The target is a response regulator receiver domain-containing protein from Roseobacteraceae.

Target sequence: MHAAPTSDFPQAWDGEGTVPPVLLLIEDDDCDAAAFLRAFSKAGLKNPVRRVFDGRAALDHLRSRALNDARKVIILLDLNLPRMNGHEFLTELRKDSALRHAAVFVMTTSRDHDDVARAYDRNVAGYIVKDTGTPDLTEFVRFLGDYAGMVLLPNVVVGTEASDGTS

Starting binder: MSSNEIYLELIEQMVEFFARLLLDPSLTDEEVEEKAEEFMEEIEEDRKKLTPAQRRLLEKKHASYTKFVIRQKRALRQ

Predicted complex (target, then binder):
Amino acid sequence: MHAAPTSDFPQAWDGEGTVPPVLLLIEDDDCDAAAFLRAFSKAGLKNPVRRVFDGRAALDHLRSRALNDARKVIILLDLNLPRMNGHEFLTELRKDSALRHAAVFVMTTSRDHDDVARAYDRNVAGYIVKDTGTPDLTEFVRFLGDYAGMVLLPNVVVGTEASDGTS
Amino acid sequence: MSSNEIYLELIEQMVEFFARLLLDPSLTDEEVEEKAEEFMEEIEEDRKKLTPAQRRLLEKKHASYTKFVIRQKRALRQ
Repeated sequence: MHAAPTSDFPQAWDGEGTVPPVLLLIEDDDCDAAAFLRAFSKAGLKNPVRRVFDGRAALDHLRSRALNDARKVIILLDLNLPRMNGHEFLTELRKDSALRHAAVFVMTTSRDHDDVARAYDRNVAGYIVKDTGTPDLTEFVRFLGDYAGMVLLPNVVVGTEASDGTS
Repeated sequence: MSSNEIYLELIEQMVEFFARLLLDPSLTDEEVEEKAEEFMEEIEEDRKKLTPAQRRLLEKKHASYTKFVIRQKRALRQ
């Protein structure tokens, strides 16, 4: 039995090696998280969603040694977070060679031009204003689902659960 | 290319196109609509190769993404 699948490696993506990306929701407000999850459920999306409460917890999660879980991640980031806020998180994320390409959508109440400029300077995929009087998170979540399924995403390991065998 | 392969390629192009529109903070509603329509014109020949069902799905996504981008641009301008 061959243990060296070199000839098969370029074709490991032929349809079954792809798992849906994990959505990492960085949001400390329970009401805002619930609103997103309702829109997510109504859109019929099945991606796993992990929620963390600040930028430090997000980095710890992303950096965890559960690297054998080769899921792609899309990060949904509120800027107004305790301890390590969203801008601090983005700065650290983009400095980390393993994480710097991770796809980030900012979802925040802030319309401050400086917040928007700083996020774009850190190559976010989008800046979504919550609670805008146009509360159609459904359209964003549907776009996000198509984005996750159709765009080539960096392979960022998302771990910490039973896949590492310590629980 | 089969119509399924063309469809998937066009959806991928459309998602990338609208993601770039979303990133451009300077666009007006009218400019978003204009660019969205120009995209559909640019892919007209490939759209003709789709089944009627695929064309309808593509058009529905196009309308949905256009509306989404406009709403986000409006939110940023307020």

All structures here are computed, and every binding outcome is a prediction drawn from a modelled interface, not a measurement.

The first mutant of the binder combines E16S in helix 1 with Q78H at the C-terminus. E16 only grazes target V151, and Q78 target R111. The variant shows essentially unchanged predicted binding. The new side chains stay just as peripheral, near target M150 and R111, and the starting design stands.

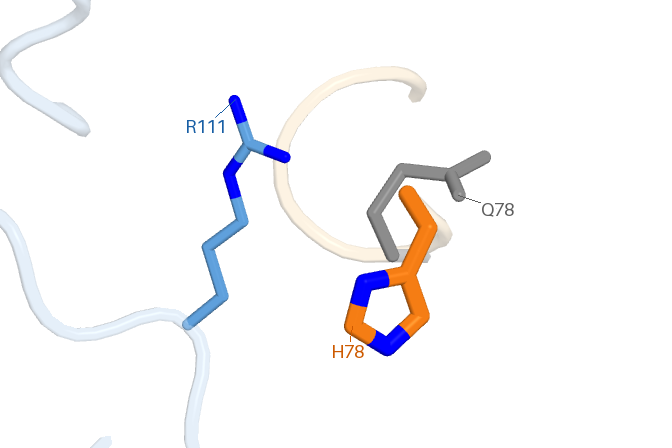
Q78H beside target R111, with the old side chain gray, the new one orange and target residues blue. Only one of the repeated predictions is pictured each time, with dashes for its possible hydrogen bonds; the discussion ignores those that don't recur across predictions.

Next come A19N and R71P. A19 lightly touches target A125 and F143, while R71, in helix 3, forms a salt bridge with target D136. Predicted binding falls sharply, and no reliable complex emerges. Proline could disrupt the helix, and asparagine may be too polar for an aromatic surface, but the effects cannot be separated.

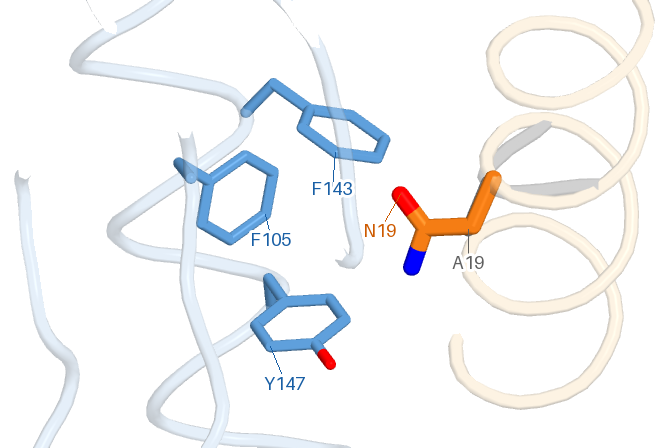
A19N with target F105, F143 and Y147.

L23A shortens a helix 1 leucine lying against target Y120 and A125, and E44R changes a helix 2 residue with no steady target contact. The predicted outcome is a gain, making this the best design so far. A23 still meets Y120 and R44 remains off the interface, so a smaller residue at 23 may let the helix settle better.

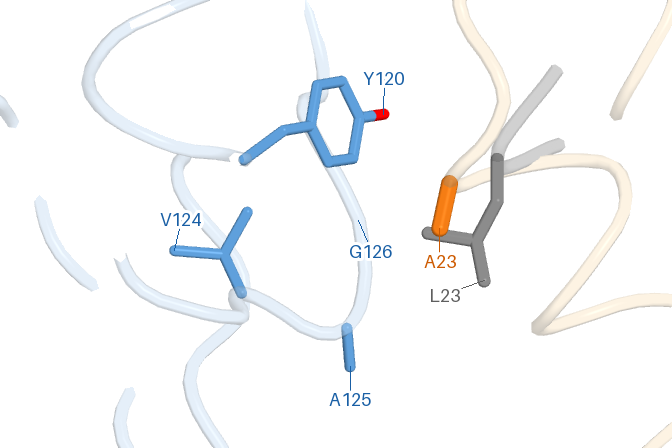
L23A with target Y120, V124, A125 and G126.

F68Y adds a hydroxyl to a helix 3 ring nestled among target I128, E139, F140 and F143. This variant shows far poorer predicted binding, with no dependable pose. The largely hydrophobic pocket probably lacks room or a hydrogen-bonding partner for the hydroxyl.

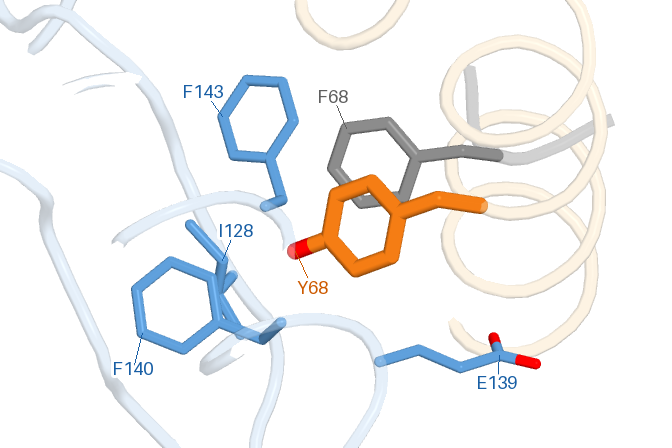
F68Y among target I128, E139, F140 and F143.

F18L and Y65V both shrink aromatics. F18 just brushes target F143, whereas Y65 rests against F143 and D146 and hydrogen-bonds to D146. Binding is predicted to drop steeply, and the binder cannot be placed reliably. Valine offers neither tyrosine's reach nor its hydroxyl, though F18L may share the blame.

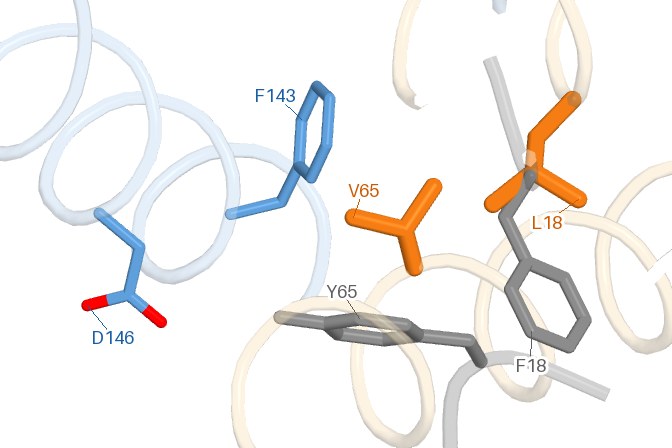
Y65V and F18L with target F143 and D146.

Y65K replaces the same tyrosine, alongside E12D, which shortens a helix 1 glutamate lying on target M150 and L153. Against the best design so far, the prediction is a large loss, without a credible pose. Lysine might pair with target D146 but cannot supply a ring against F143, and aspartate seems a poor match for methionine and leucine. Either could be responsible.

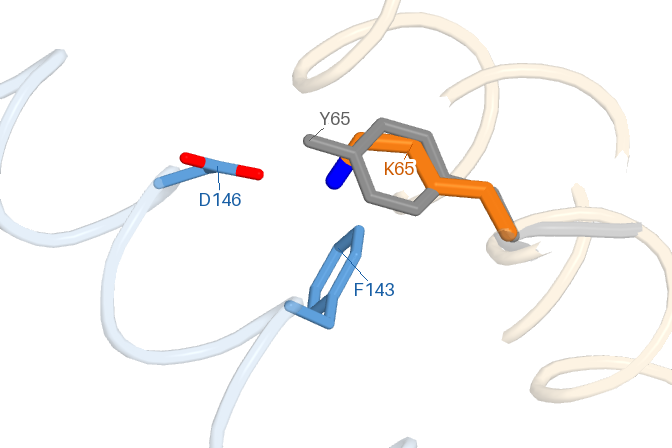
Y65K with target F143 and D146.

P25S alters a loop proline resting on target Y120, and R71A removes salt bridges to target D136 and E139. The variant shows about the same predicted binding and is not kept. Neither new residue holds a steady contact, although binder S64 gains a hydrogen bond to E139. The arginine and proline look dispensable.

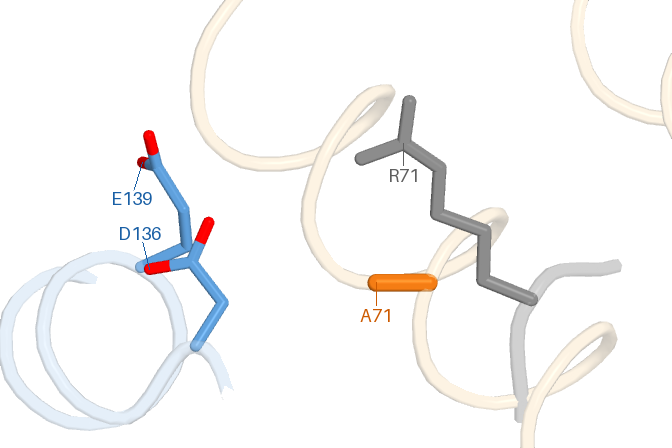
R71A with target D136 and E139.

V15I enlarges a helix 1 valine surrounded by target F143, D146, Y147 and M150. It comes with Q72L, at a helix 3 glutamine that touches target I128 and hydrogen-bonds to the V129 backbone. Predicted binding is greatly reduced, leaving no trustworthy pose. Isoleucine may crowd a snug site, and leucine cannot make glutamine's hydrogen bond.

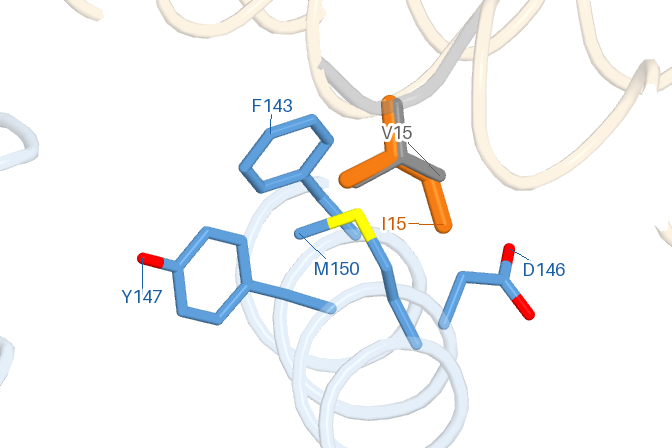
V15I among target F143, D146, Y147 and M150.

A23L restores leucine where alanine meets target Y120, leaving R44 in place. The computed outcome is a loss. Leucine reaches target A125 again, but the pose shifts and binder L22 loses target G126. This credits the earlier gain to alanine, whose small size probably allows a closer approach.

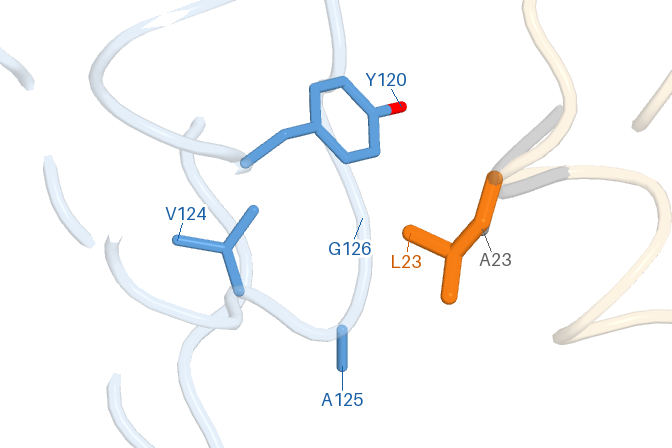
A23L with target Y120, V124, A125 and G126.

V15Q and R71Q put glutamine in place of the valine enclosed by target F143, D146, Y147 and M150 and the arginine paired with target D136 and E139. The mutant shows much weaker predicted binding and no reliable pose. Since alanine was tolerated at 71, suspicion falls on the larger, polar side chain at 15.

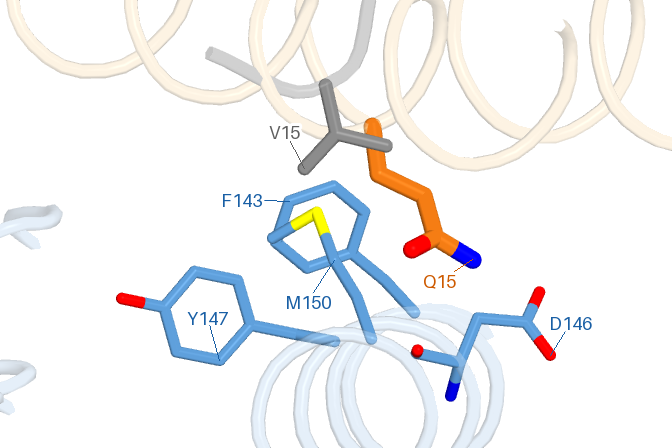
V15Q among target F143, D146, Y147 and M150.

N4D and I11V change helix 1 residues that have no steady target contact in the best design so far. Predicted binding improves, and both are carried forward. Neither new residue engages the target steadily either, so the contacts do not explain the gain.

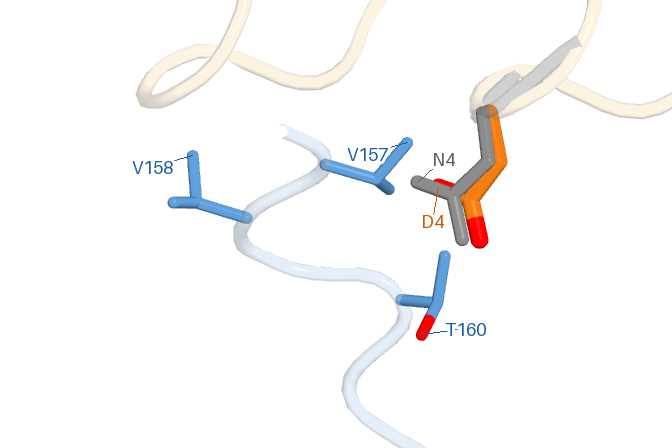
N4D near target V157, V158 and T160.

L22Q is paired with A23L. L22 lies against target G126 and I128 and hydrogen-bonds through its backbone to target Y120, while A23 skims Y120, V124 and A125. The predicted result is a heavy loss. The pose shifts, L23 leans on Y120, and Q22 makes only glancing contacts, without the hydrogen bond. Lost hydrophobic packing at 22 probably compounds the cost of leucine at 23.

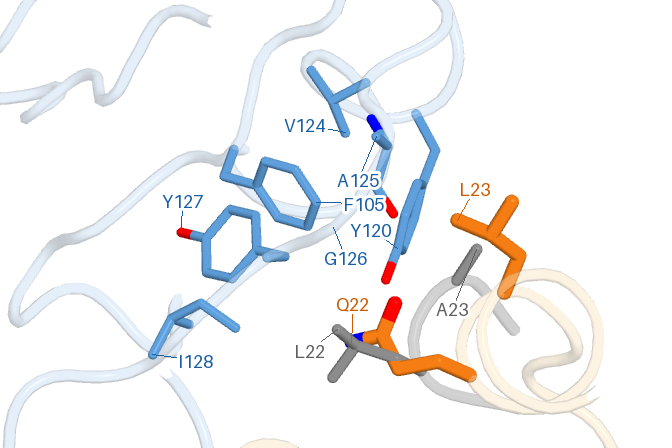
L22Q and A23L with target Y120, A125, G126 and I128.

K48E reverses the charge of a helix 2 residue away from the interface. The variant shows essentially the same predicted binding and is set aside. Glutamate finds no target partner either, which probably explains the indifference.

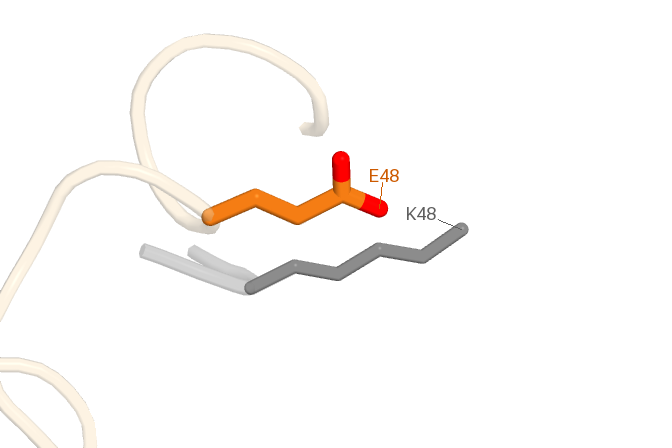
K48E, with no target residue close enough to draw.

E12A trims a glutamate that by now only brushes target M150. Modelled binding improves, giving a new best design so far. The pose shifts and A12 settles against M150. A nonpolar side chain probably suits the methionine better than a carboxylate does.

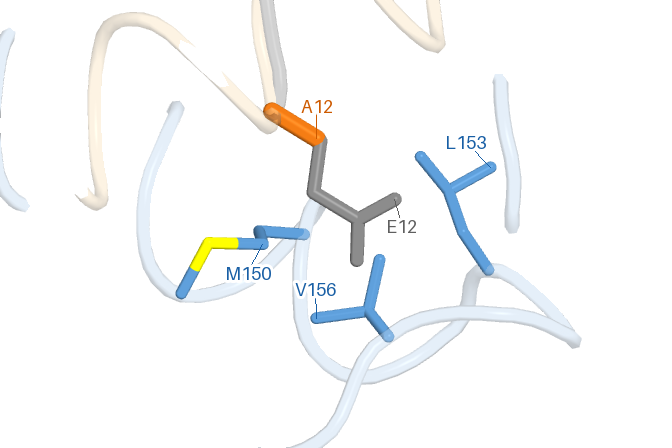
E12A with target M150, L153 and V156.

A12V enlarges that alanine beside target M150, while F68L replaces the ring among target I128, E139, F140 and F143. The predicted outcome is a gain, and both mutations are kept. V12 reaches target V156 as well as M150, and L68 retains all its neighbours except I128. As the pose shifts, binder L8, E16 and A19 pick up target F9, M150 and Y147, respectively, while binder L22, A23 and L76 let go of G126, Y120 and V129. Helix 1 may be better seated, but neither mutation can claim sole credit.

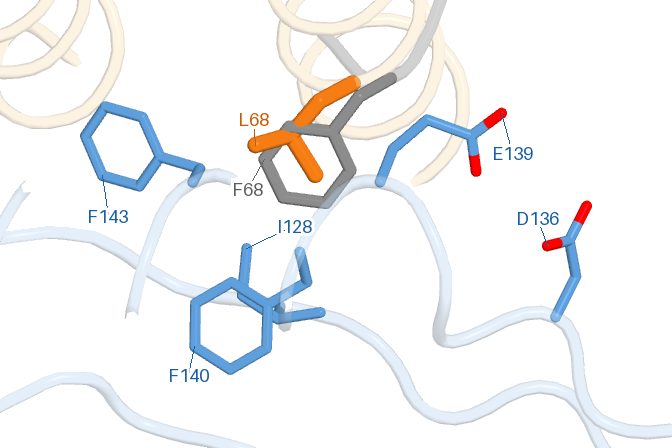
F68L with target I128, D136, E139, F140 and F143.

L22Q and A23L are tried on this new background. Here L22 touches target F143 and keeps its backbone hydrogen bond to Y120, and A23 rests on target A125 with a backbone-to-backbone hydrogen bond. The variant shows far poorer predicted binding. Both hydrogen bonds disappear, Q22 makes only faint contacts, and L23 lies against Y120. Polarity at 22 and bulk at 23 again seem to spoil a close fit.

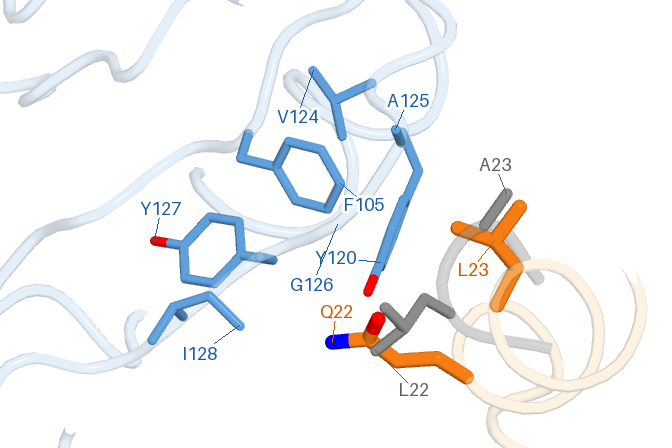
L22Q and A23L with target Y120, A125, G126 and I128.

A23N changes the alanine on target A125, and A75R a helix 3 alanine that touches target V129 and hydrogen-bonds through its backbone to R111. Predicted binding is reduced. N23 hydrogen-bonds to the A125 backbone, and R75 adds a hydrogen bond to the V129 backbone and a salt bridge to target D131. However, binder A19, L22 and L76 lose target Y147, F143 and V116, respectively. The new polar bonds apparently do not repay the rearranged packing.

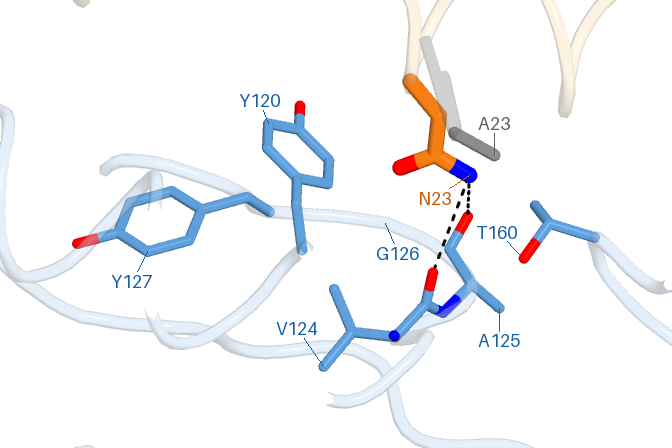
A23N with target Y120, V124, A125 and G126.

L22F enlarges the leucine that touches target F143 and hydrogen-bonds through its backbone to Y120. Compared with the best design so far, the prediction is a loss. The ring keeps those contacts and adds target G126, I128 and F140, but binder V15 loses F143. The extra bulk probably unsettles packing further along helix 1.

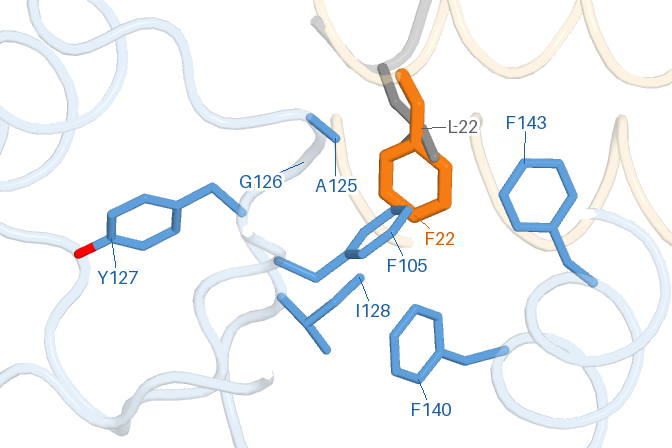
L22F with target G126, I128, F140 and F143.

The best design overall is the one reached with A12V and F68L. It differs from the start by N4D, I11V, E12V, L23A, E44R and F68L, and is predicted to bind far better, with a confidently modelled interface.

Final binder: MSSDEIYLELVVQMVEFFARLLADPSLTDEEVEEKAEEFMEEIREDRKKLTPAQRRLLEKKHASYTKLVIRQKRALRQ

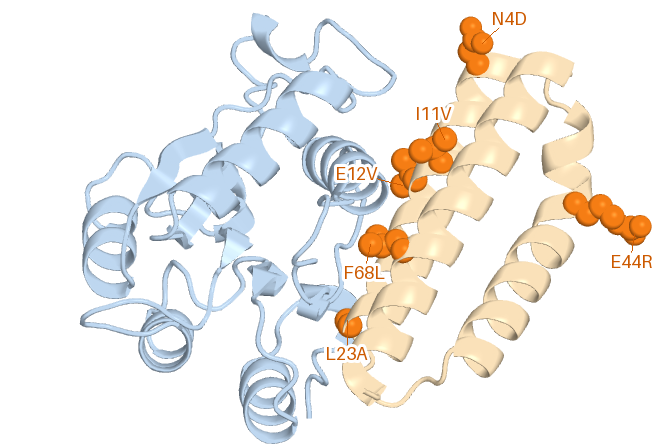
The final complex, with the target pale blue, the binder pale orange and side chains that differ from the start as orange spheres.

The predictions favor a binder whose helices 1 and 3 cover target F140, F143, Y147 and M150 with modestly sized hydrophobic side chains. On helix 1, that means alanine or valine at 12 against target M150, leucine at 22, and alanine at 23, where the backbone approaches target A125. V15 and A19 look worth keeping, though they were only changed alongside other mutations.

On helix 3, the predictions favor leucine or phenylalanine at 68. With the same caveat about paired mutations, they also favor tyrosine at 65, spanning target F143 and D146, and glutamine at 72, which ends up hydrogen-bonded to target Y120 and the Y127 backbone. Binder K61 and K67 pair with target D146 and E139 but were never varied, and the R71 salt bridges appear optional.

The changes to avoid are tyrosine at 68, phenylalanine at 22, extra bulk at 23, and probably polar residues at 15 and 22 or proline within helix 3. In these models, added contacts count for little when they disturb the close fit of the helices.